# Reading an interface: a nanobody against a VapC toxin

The starting design was a 126-residue nanobody set against a mostly helical face of a VapC family toxin, from a type II toxin-antitoxin system of Alteromonadales. Every structure and binding effect described here was computed, not measured.

Target: MADIINLTNYHPEHSDRILVDTNVWFWFTYASANEIHTDDKPSRYQIEKYPEFIGKVLDVGANLYHSPLNLAELAHLVERTEYKIYSSEHDVSRKAFRNIGECRERVVREVNKAWKSINDVSECIAHDLSPKSTELGLKLFSESTLDIYDSLYVTIAKEYKTNLILTDDTDFQSVDELSVLTARNH

Starting design: DVQLVESGGGLVQAGGSLRLSCAASGFFDDIALAYWGRQAPGKGREWVSGILLQLAFKAYASSVKGRFTISRDNAKNTLYLQMNNLKPEDTALYYCVKLVKKKKDGGEPTKTEKYWGQGTQVTVSS

The two are predicted to dock like this:
């Protein structure tokens, strides 16, 4: 089980190395800049507490990290959210949505803006997936409740020796030898 | 070369308002993030409000949300903080910060650099 730390009780230190979950990046970037009138609308605390904490981290000069794996998940979240918004007023399949030129251009634009913002405030984990790290990721997947993307992400991050994971996802709490920073009270 | 200059501080009665300004030549050039911090006497620094310039995104500390508004004017190279319904607890030296990502050719990761000004004093009397 992970050590759980509530954001309101944590003061970032300059030496902190904080890995940020894709959902937190999504709230910090896309979801904070766009109106979401669907069931994907983030909770008030999600778009308030995580950006506030990221601001504190940057103020003390601590390091925020992302991974190329974040891009794959981020793009999926943006497309799904845009699809739900569009399909609330149009009868269209997910596949057909990807072929609507104006919608596609918007999804691409929003993903690029979000990804640039992530790169502006954080460093990339420069670590390749190897047969060995993939095997460790699969082991973590079997021992936790993480999905396979997050299992690979955490495996790479542990090899890069980050101090803390910033996430609202309780599945990260199932990971041994991990410190979890969360705004979730319950 | 970047010198941030804050202004607009002063003495104000509780419940009053002030607008802080932070200006520099080329303030928003190559900028990733701009924010306001504050420091009360004998206390640590407190992050107040920030703006993520690619998305016009604005964030606020819980203690000021609903009372303070961050904004910018690109033409004037100025960041603003509108402070309403001021409380004695808001008394502090207010400073602005500019974060810049330095891009490198040849594949080296970008580096984040911080620039900040001297600050402007806000004093809220009860």
């Amino acid at each position: 089980m992970a050590d759980i730390i509530n954001l309101t009780n944590y003061h970032p230190e300059h030496s902190d190395r904080i890995l940020v979950d894709t959902n937190v990046w999504f709230w910090f970037t896309y979801a904070s800049a766009n109106e979401i009138h669907t069931d994907d609308k983030p909770s008030r605390y999600q778009i308030e507490k995580y950006p506030e904490f990221i601001g504190k981290v940057l103020d003390v000069g601590a390091n925020l990290y992302h991974s190329p794996l974040n891009l794959a998940e981020l793009a999926h979240l943006v497309e799904r959210t845009e699809y739900k918004i569009y399909s609330s007023e149009h009868d269209v399949s997910r596949k057909a949505f990807r072929n609507i030129g104006e919608c596609r251009e918007r999804v691409v634009r929003e993903v690029n803006k979000a990804w640039k913002s992530i790169n502006d405030v954080s460093e990339c984990i420069a670590h390749d997936l190897s047969p060995k790290s993939t095997e460790l990721g699969l082991k973590l997947f079997s021992e936790s409740t993480l999905d396979i993307y997050d299992s690979l992400y955490v495996t790479i991050a542990k090899e890069y020796k980050t101090n803390l994971i910033l996430t609202d996802d309780t599945d990260f709490q199932s990971v041994d030898e991990l410190s979890v920073l969360t705004a979730r009270n319950h | 070369d970047v010198q941030l200059v804050e202004s607009g501080g002063g003495l104000v009665q509780a419940g009053g308002s002030l607008r802080l300004s932070c200006a520099a030549s080329g303030f928003f050039d190559d900028i990733a993030l701009a924010y306001w911090g504050r420091q009360a006497p004998g206390k640590g620094r407190e992050w107040v409000s920030g703006i993520l310039l690619q998305l016009a995104f604005k964030a606020y500390a819980s203690s000021v949300k609903g009372r303070f508004t961050i904004s910018r004017d690109n033409a004037k190279n100025t960041l603003y903080l509108q402070m309403n319904n001021l409380k004695p607890e808001d008394t502090a030296l207010y400073y602005c910060v500019k974060l810049v990502k330095k891009k490198k050719d040849g594949g080296e990761p970008t580096k984040t650099e911080k620039y900040w000004g001297q600050g402007t004093q806000v004093t809220v009397s009860s």

Numbering runs sequentially along each chain, not by an antibody scheme. The binder's CDR2 lay against target Phe28, Thr29, Ser32 and Ala33, while its framework met the helix running from Glu48 to Asp59. Binder Tyr35, Arg45 and Lys114 converged on target Asp59, and CDR3 also reached the target's Asn119–Glu123 stretch. Each step changed binder residues in the best design so far.

## 1. Leu55→Phe

Leu55, in CDR2, rested on target Thr29, Ala33 and Lys113. Checked in silico, the change looked like a wash and was not kept. The ring added target Tyr30 and Ala114, so wider contact did not by itself improve the prediction.

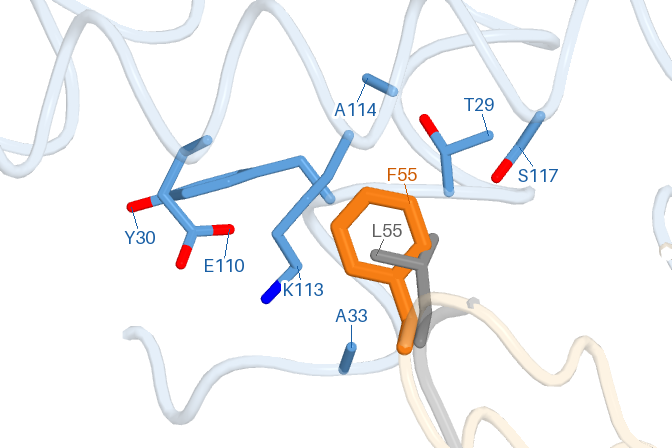
Leu55→Phe near target Thr29, Ala33 and Lys113, with the old side chain gray, the new one orange and target residues blue. Throughout, dashed lines are the polar contacts of just the one model drawn; the text goes by what most predictions agree on, which may be fewer bonds.

## 2. Lys101→Arg/Thr112→Pro

In CDR3, Lys101 hydrogen-bonded to the backbone of target Asn119 and Ser122, lay against Asp120 and formed a salt bridge with Glu123. Binder Thr112 grazed Asp120. The pair was predicted to be beneficial for binding and was carried forward.

Arg101 retained only the Asn119 and Asp120 contacts, and Pro112 still grazed Asp120, so the contacts do not explain the gain. Proline may have stiffened the loop, but neither change was tested alone.

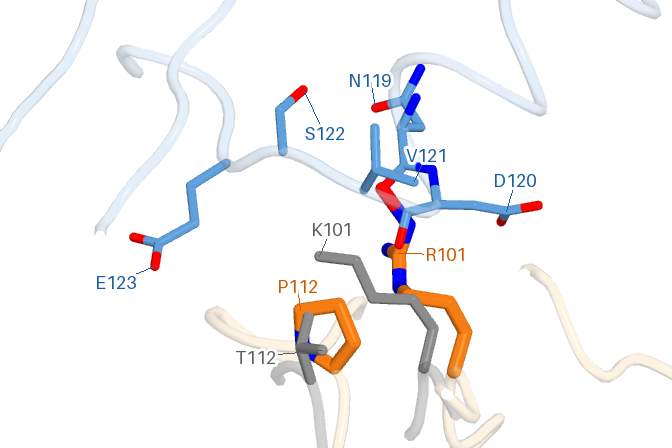
Lys101→Arg/Thr112→Pro beside target Asn119, Asp120 and Glu123.

## 3. Ala32→Asn/Lys114→Leu

Ala32, in CDR1, sat against target Asp120, and Lys114, in CDR3, hydrogen-bonded to the backbone of target Asp59. The variant was predicted to bind less strongly than the best design so far and was dropped. Asn32 gained a hydrogen bond to Asp120, but Leu114 merely brushed target Leu58. Losing lysine's charge and hydrogen bond near Asp59 may have outweighed that gain.

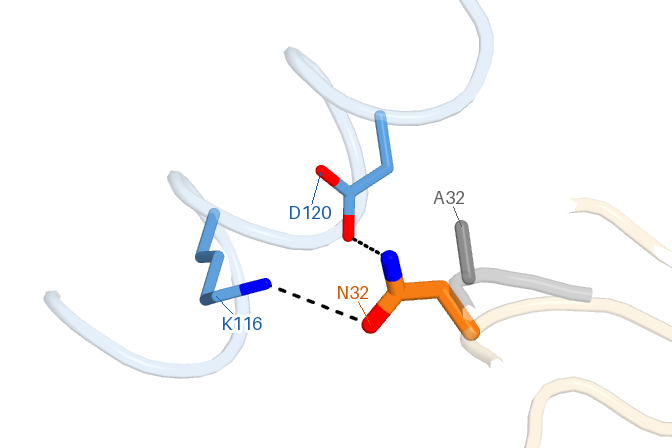
Ala32→Asn near target Lys116 and Asp120.

## 4. Leu99→Pro/Lys111→Ile

In CDR3, Leu99 leaned on target Leu58, while Lys111 hydrogen-bonded to target Asn63 and the Gly61 backbone. The variant was expected to bind far less avidly and was discarded. No reliable binding arrangement emerged. Proline could have distorted the loop's base, and isoleucine cannot make lysine's side-chain hydrogen bonds; either might be responsible.

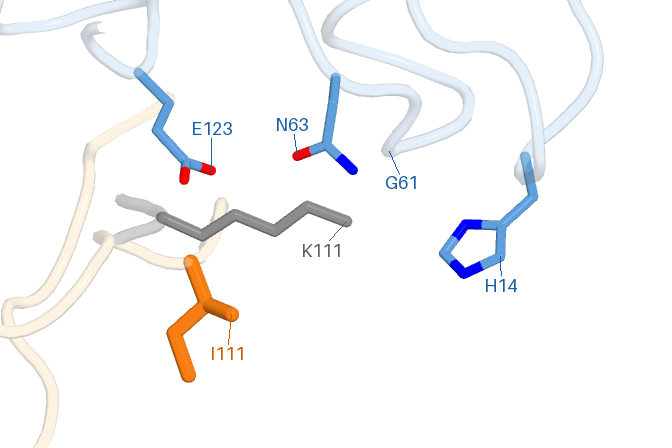
Lys111→Ile near target Gly61 and Asn63.

## 5. Leu33→Ile

Leu33, in CDR1, only skimmed target Leu58. On this prediction, isoleucine would make binding no different, so leucine stayed. Ile33 was just as remote from Leu58, suggesting that rearranging a side chain of the same size filled no more of the space.

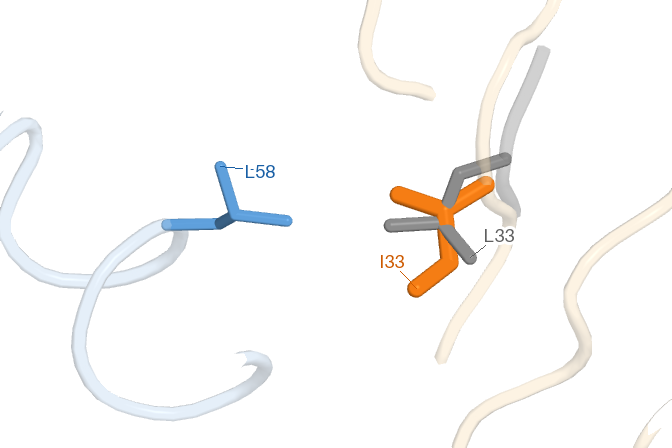
Leu33→Ile beside target Leu58.

## 6. Leu52→Ile/Phe57→Ala

These CDR2 residues both met target Phe28, and Phe57 also covered target Ser32 and Pro51. Checked in silico, the pair looked like a large upgrade and was carried forward.

Ile52 held on to Phe28, Ala57 settled against target Ser32 and Ala33, and binder Ala59 took over the Pro51 contact. Removing the bulky ring may have let CDR2 seat more comfortably, although isoleucine's contribution cannot be separated out.

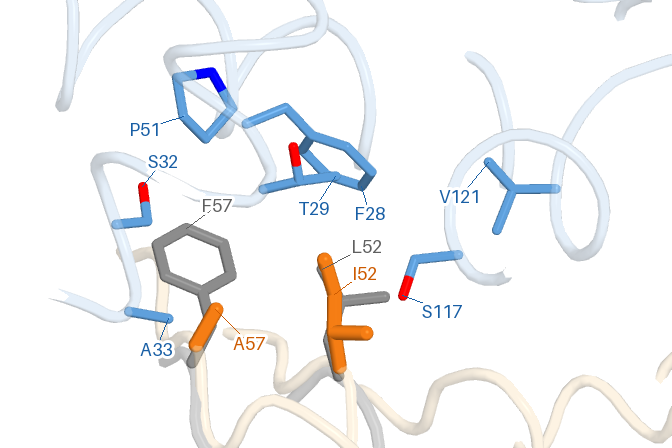
Leu52→Ile/Phe57→Ala among target Phe28, Ser32, Ala33 and Pro51.

## 7. Ile52→Thr/Arg101→Pro

Ile52 touched target Phe28, and in this model Arg101 lay against target Asp120 and formed a salt bridge with it. The pair was computed to be neutral for binding and was not kept. Both new residues stayed against the same partners. The salt bridge vanished, but another appeared between binder Asp30 and target Lys116, perhaps compensating.

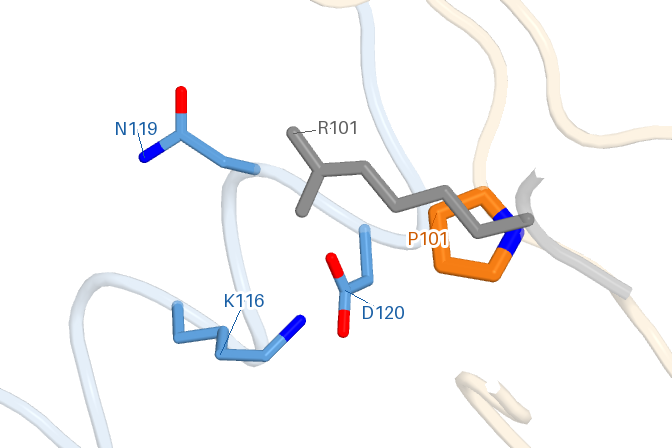
Arg101→Pro near target Asn119 and Asp120.

## 8. Leu33→Trp/Ala57→Glu

Leu33 lightly touched target Phe28, Leu58 and Val121, while Ala57 nestled against target Ser32 and Ala33. The variant was predicted to bind far less strongly and was dropped.

Trp33 pressed on Phe28 and Leu58, and Glu57 kept alanine's neighbors, but binder Ala59 lost target Pro51. Glutamate may have forced an unpaired charge into a tight spot, or tryptophan may have been too large.

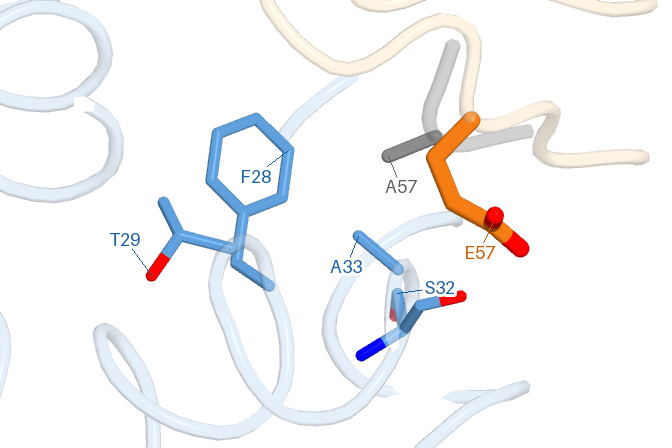
Ala57→Glu near target Phe28, Ser32 and Ala33.

## 9. Leu33→Tyr

Leu33 still made only glancing contact with target Phe28, Leu58 and Val121. The tyrosine variant was predicted to bind more avidly and became the best design so far.

Tyr33 lay firmly against Phe28 and Leu58. Elsewhere, binder Trp47 reached target Asp59, binder Ile52 reached target Thr29, and binder Lys111 bonded to the target's Gly61 backbone. The ring probably filled a hydrophobic gap that leucine and isoleucine left open. Tryptophan had reached the same patch, but alongside Glu57, which obscured its effect.

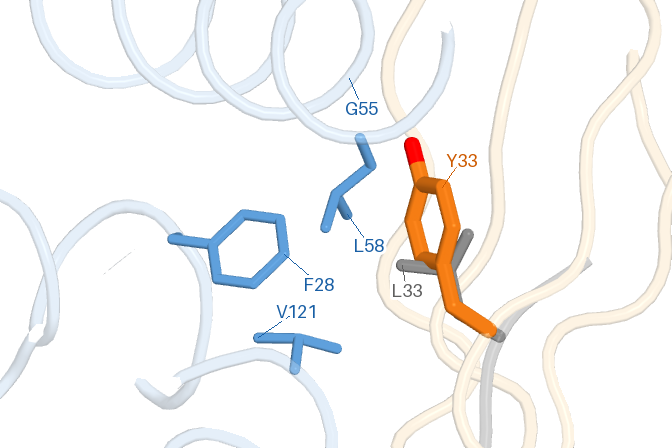
Leu33→Tyr among target Phe28, Leu58 and Val121.

## 10. Gln54→Ser/Glu108→Thr

Gln54, in CDR2, hydrogen-bonded to the backbone of target Lys113; Glu108, in CDR3, had no lasting target contact. On this prediction, the pair would leave binding about the same, and it was not kept. Ser54 only brushed target Ser117, and Thr108 remained free, suggesting that the lost hydrogen bond contributed little.

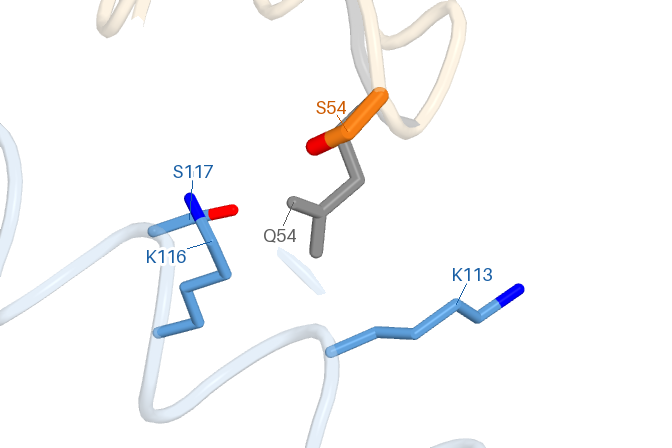
Gln54→Ser near target Lys113, Lys116 and Ser117.

## 11. Pro109→Arg/Thr110→Ser

In CDR3, Pro109 grazed target Glu123, and Thr110 had no consistent partner. Checked in silico, the pair looked like a wash and was set aside. Arg109 formed a salt bridge with target Asp120 and Ser110 stayed free, while binder Lys111 lost its bond to target Gly61. The gain and loss may have canceled.

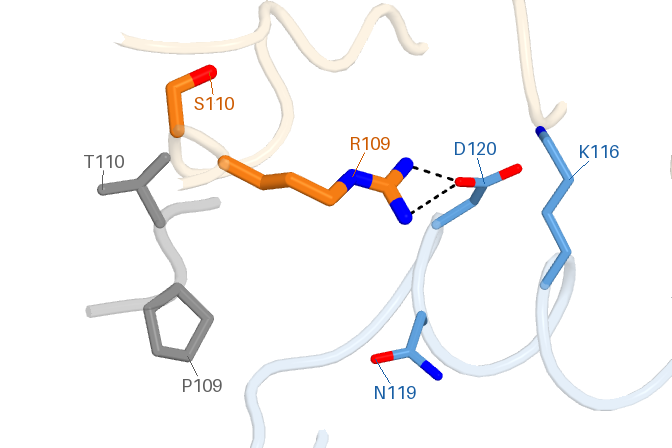
Pro109→Arg/Thr110→Ser near target Asp120, with the old binder laid onto the new pose.

## 12. Tyr35→Gln/Leu99→Phe

Tyr35, in CDR1, lay against target Asp59 and hydrogen-bonded to it, while Leu99 met target Leu58. The pair was predicted to be very detrimental to binding and was discarded.

Phe99 kept the Leu58 contact, but Gln35 scarcely reached target Gly55, Leu58 and Asp59. Binder Trp47 also lost Asp59, and binder Ser62 lost its backbone bond to target Glu52. Removing tyrosine plausibly loosened the grip on this helix, though crowding by phenylalanine remains possible.

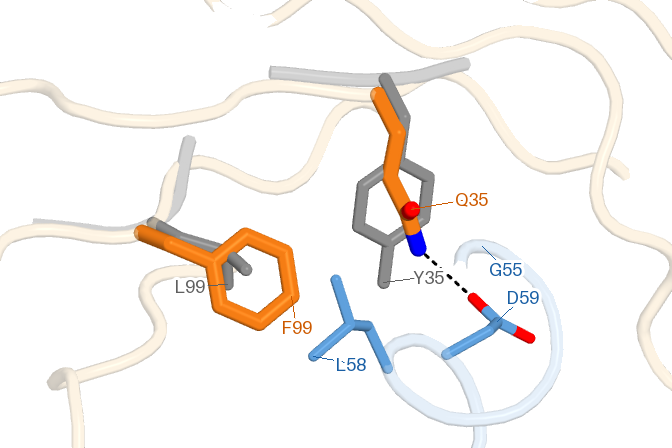
Tyr35→Gln/Leu99→Phe beside target Gly55, Leu58 and Asp59.

## 13. Tyr35→Ile/Ala59→Val

Tyr35 supplied its hydrogen bond to target Asp59, and binder Ala59, in CDR2, touched target Pro51. The variant was predicted to bind far less strongly and was dropped.

Val59 stayed on Pro51, but Ile35 met target Leu58 instead of Asp59. Binder Arg45 and Ser62 lost backbone hydrogen bonds with that helix, despite a new bond from binder Tyr95 to Asp59. Together with step 12, this suggests that position 35 needs tyrosine's reach and hydroxyl, although neither step isolated it.

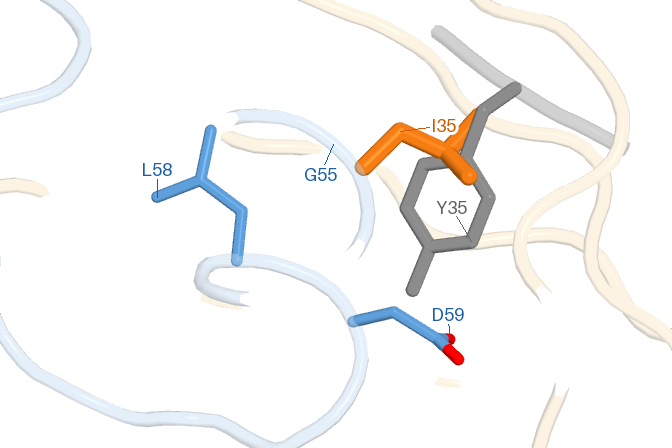
Tyr35→Ile beside target Gly55, Leu58 and Asp59.

## 14. Leu55→Thr/Pro109→Arg

Leu55 rested on target Thr29 and Lys113, and Pro109 skimmed target Glu123. The variant was expected to bind about as well as the best design so far, which stayed in place. Thr55 retained only Lys113, Arg109 bonded to the target's Asn119 backbone, and binder Lys111 again lost target Gly61. These contacts seemed interchangeable at little cost.

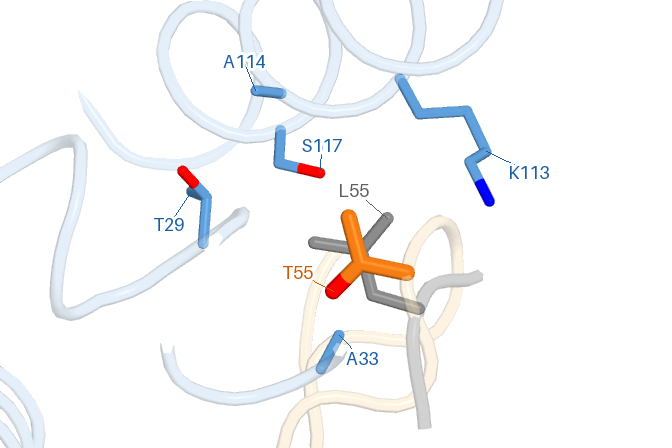
Leu55→Thr near target Thr29, Ala33 and Lys113.

## 15. Arg101→Ile/Lys104→Arg

Arg101 bonded to the backbone of target Asn119 and lay against Asp120; Lys104, also in CDR3, had no stable partner. On this prediction, the pair would make binding weaker, and it was dropped.

The binder sat differently, with Ile101 grazing target Leu58 and Arg104 grazing target Glu123. Proline at 101 had been tolerated while staying against Asp120, so losing that contact may have mattered more than losing the charge. The shifted pose and paired change leave this uncertain.

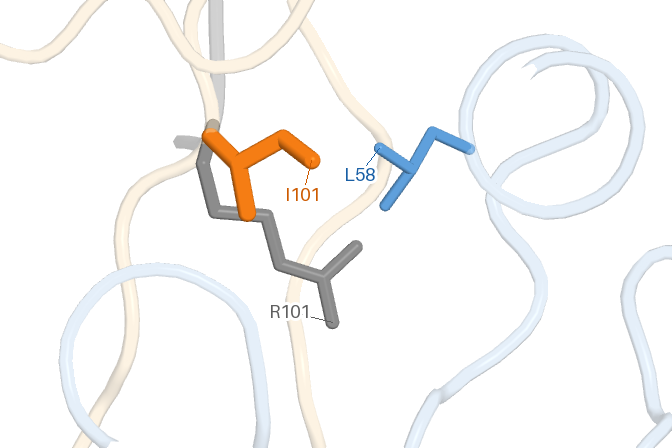
Arg101→Ile near target Leu58, with the old binder laid onto the new pose.

## 16. Gln54→Ala/Leu55→Thr

Gln54 bonded to the backbone of target Lys113, and Leu55 touched both that residue and target Thr29. Checked in silico, the pair looked like a wash and was not kept. Ala54 made only faint contact with target Lys113, Lys116 and Ser117, while Thr55 preserved leucine's partners. This part of CDR2 again appeared permissive.

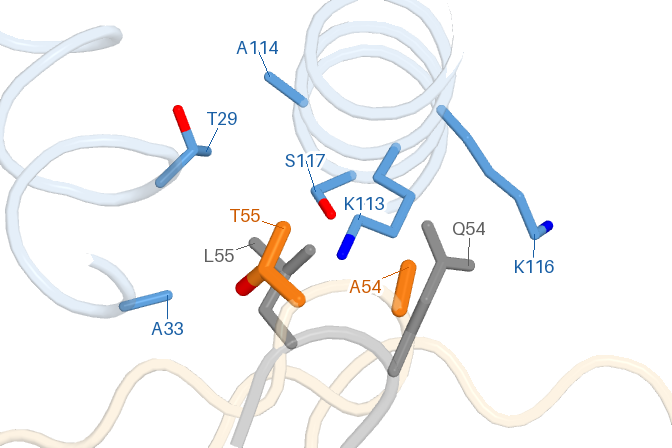
Gln54→Ala/Leu55→Thr near target Thr29, Lys113 and Ser117.

## 17. Ala57→Glu/Lys114→Ile

Ala57 sat against target Ser32 and Ala33. Lys114 lay along target Asp59 and bonded to the backbone of Leu58 and Asp59. The pair was computed to be very detrimental to binding and was discarded. The model could not place the binder reliably. Both changes echoed earlier setbacks, glutamate at 57 in step 8 and a hydrophobic residue at 114 in step 3, so both were suspect.

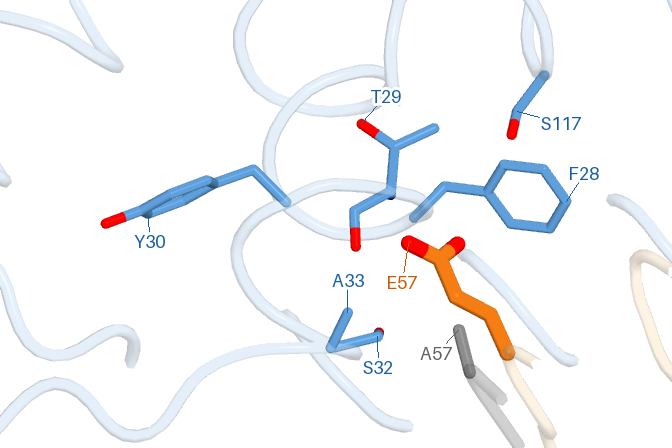
Ala57→Glu near target Phe28, Ser32 and Ala33.

## 18. Tyr33→Glu/Leu55→Phe

Tyr33 covered target Phe28 and Leu58, and Leu55 met target Thr29 and Lys113. The variant was predicted to bind far less strongly and was dropped. No dependable pose was found. Leu55→Phe alone had been neutral in an earlier design, so the likelier cause was replacing an aromatic ring with a charge against a hydrophobic patch.

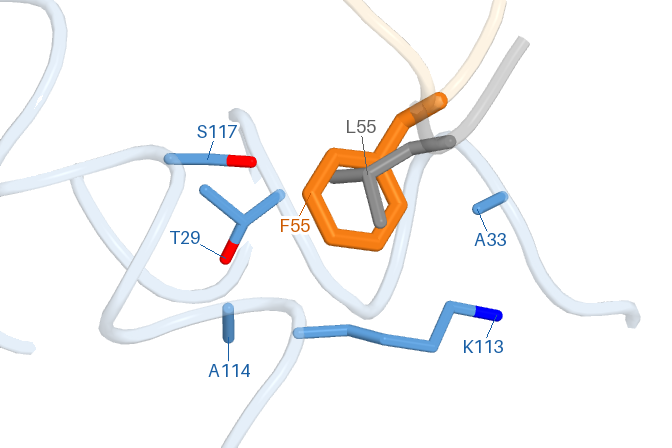
Leu55→Phe near target Thr29, Ala33 and Lys113.

## What the predictions favor for this target

The best design overall came from step 9 and carried Leu33→Tyr/Leu52→Ile/Phe57→Ala/Lys101→Arg/Thr112→Pro. It was predicted to bind far better than the start, with a confidently modeled interface.

Final design: DVQLVESGGGLVQAGGSLRLSCAASGFFDDIAYAYWGRQAPGKGREWVSGIILQLAAKAYASSVKGRFTISRDNAKNTLYLQMNNLKPEDTALYYCVKLVRKKKDGGEPTKPEKYWGQGTQVTVSS

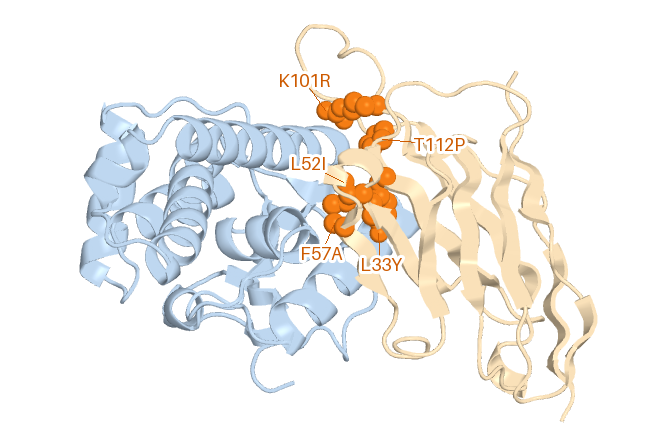
The final complex, with the target pale blue, the binder pale orange and side chains that differ from the start as orange spheres.

The predictions favor covering the target's hydrophobic Phe28 and Leu58 with tyrosine at binder position 33, the only improvement traced to a single change. Binder Ile52 and Leu99 flanked that patch. Beside target Ser32 and Ala33, they favor a small residue at binder position 57, where alanine arrived together with Ile52.

Target Asp59 appears to want hydrogen-bond donors and positive charge, supplied by binder Tyr35, Arg45 and Lys114. Framework Trp47, Ser62 and Lys65 held the same helix but were never varied. In CDR3, the predictions favor Arg101 with Pro112, keeping position 101 against target Asp120. Binder positions 54, 55 and 108–110 accepted the substitutions tried without gaining from them.

The changes to avoid, though all were tested in pairs, are glutamate at binder positions 33 or 57, loss of Tyr35, hydrophobic replacements for Lys114, and proline at 99 combined with loss of Lys111.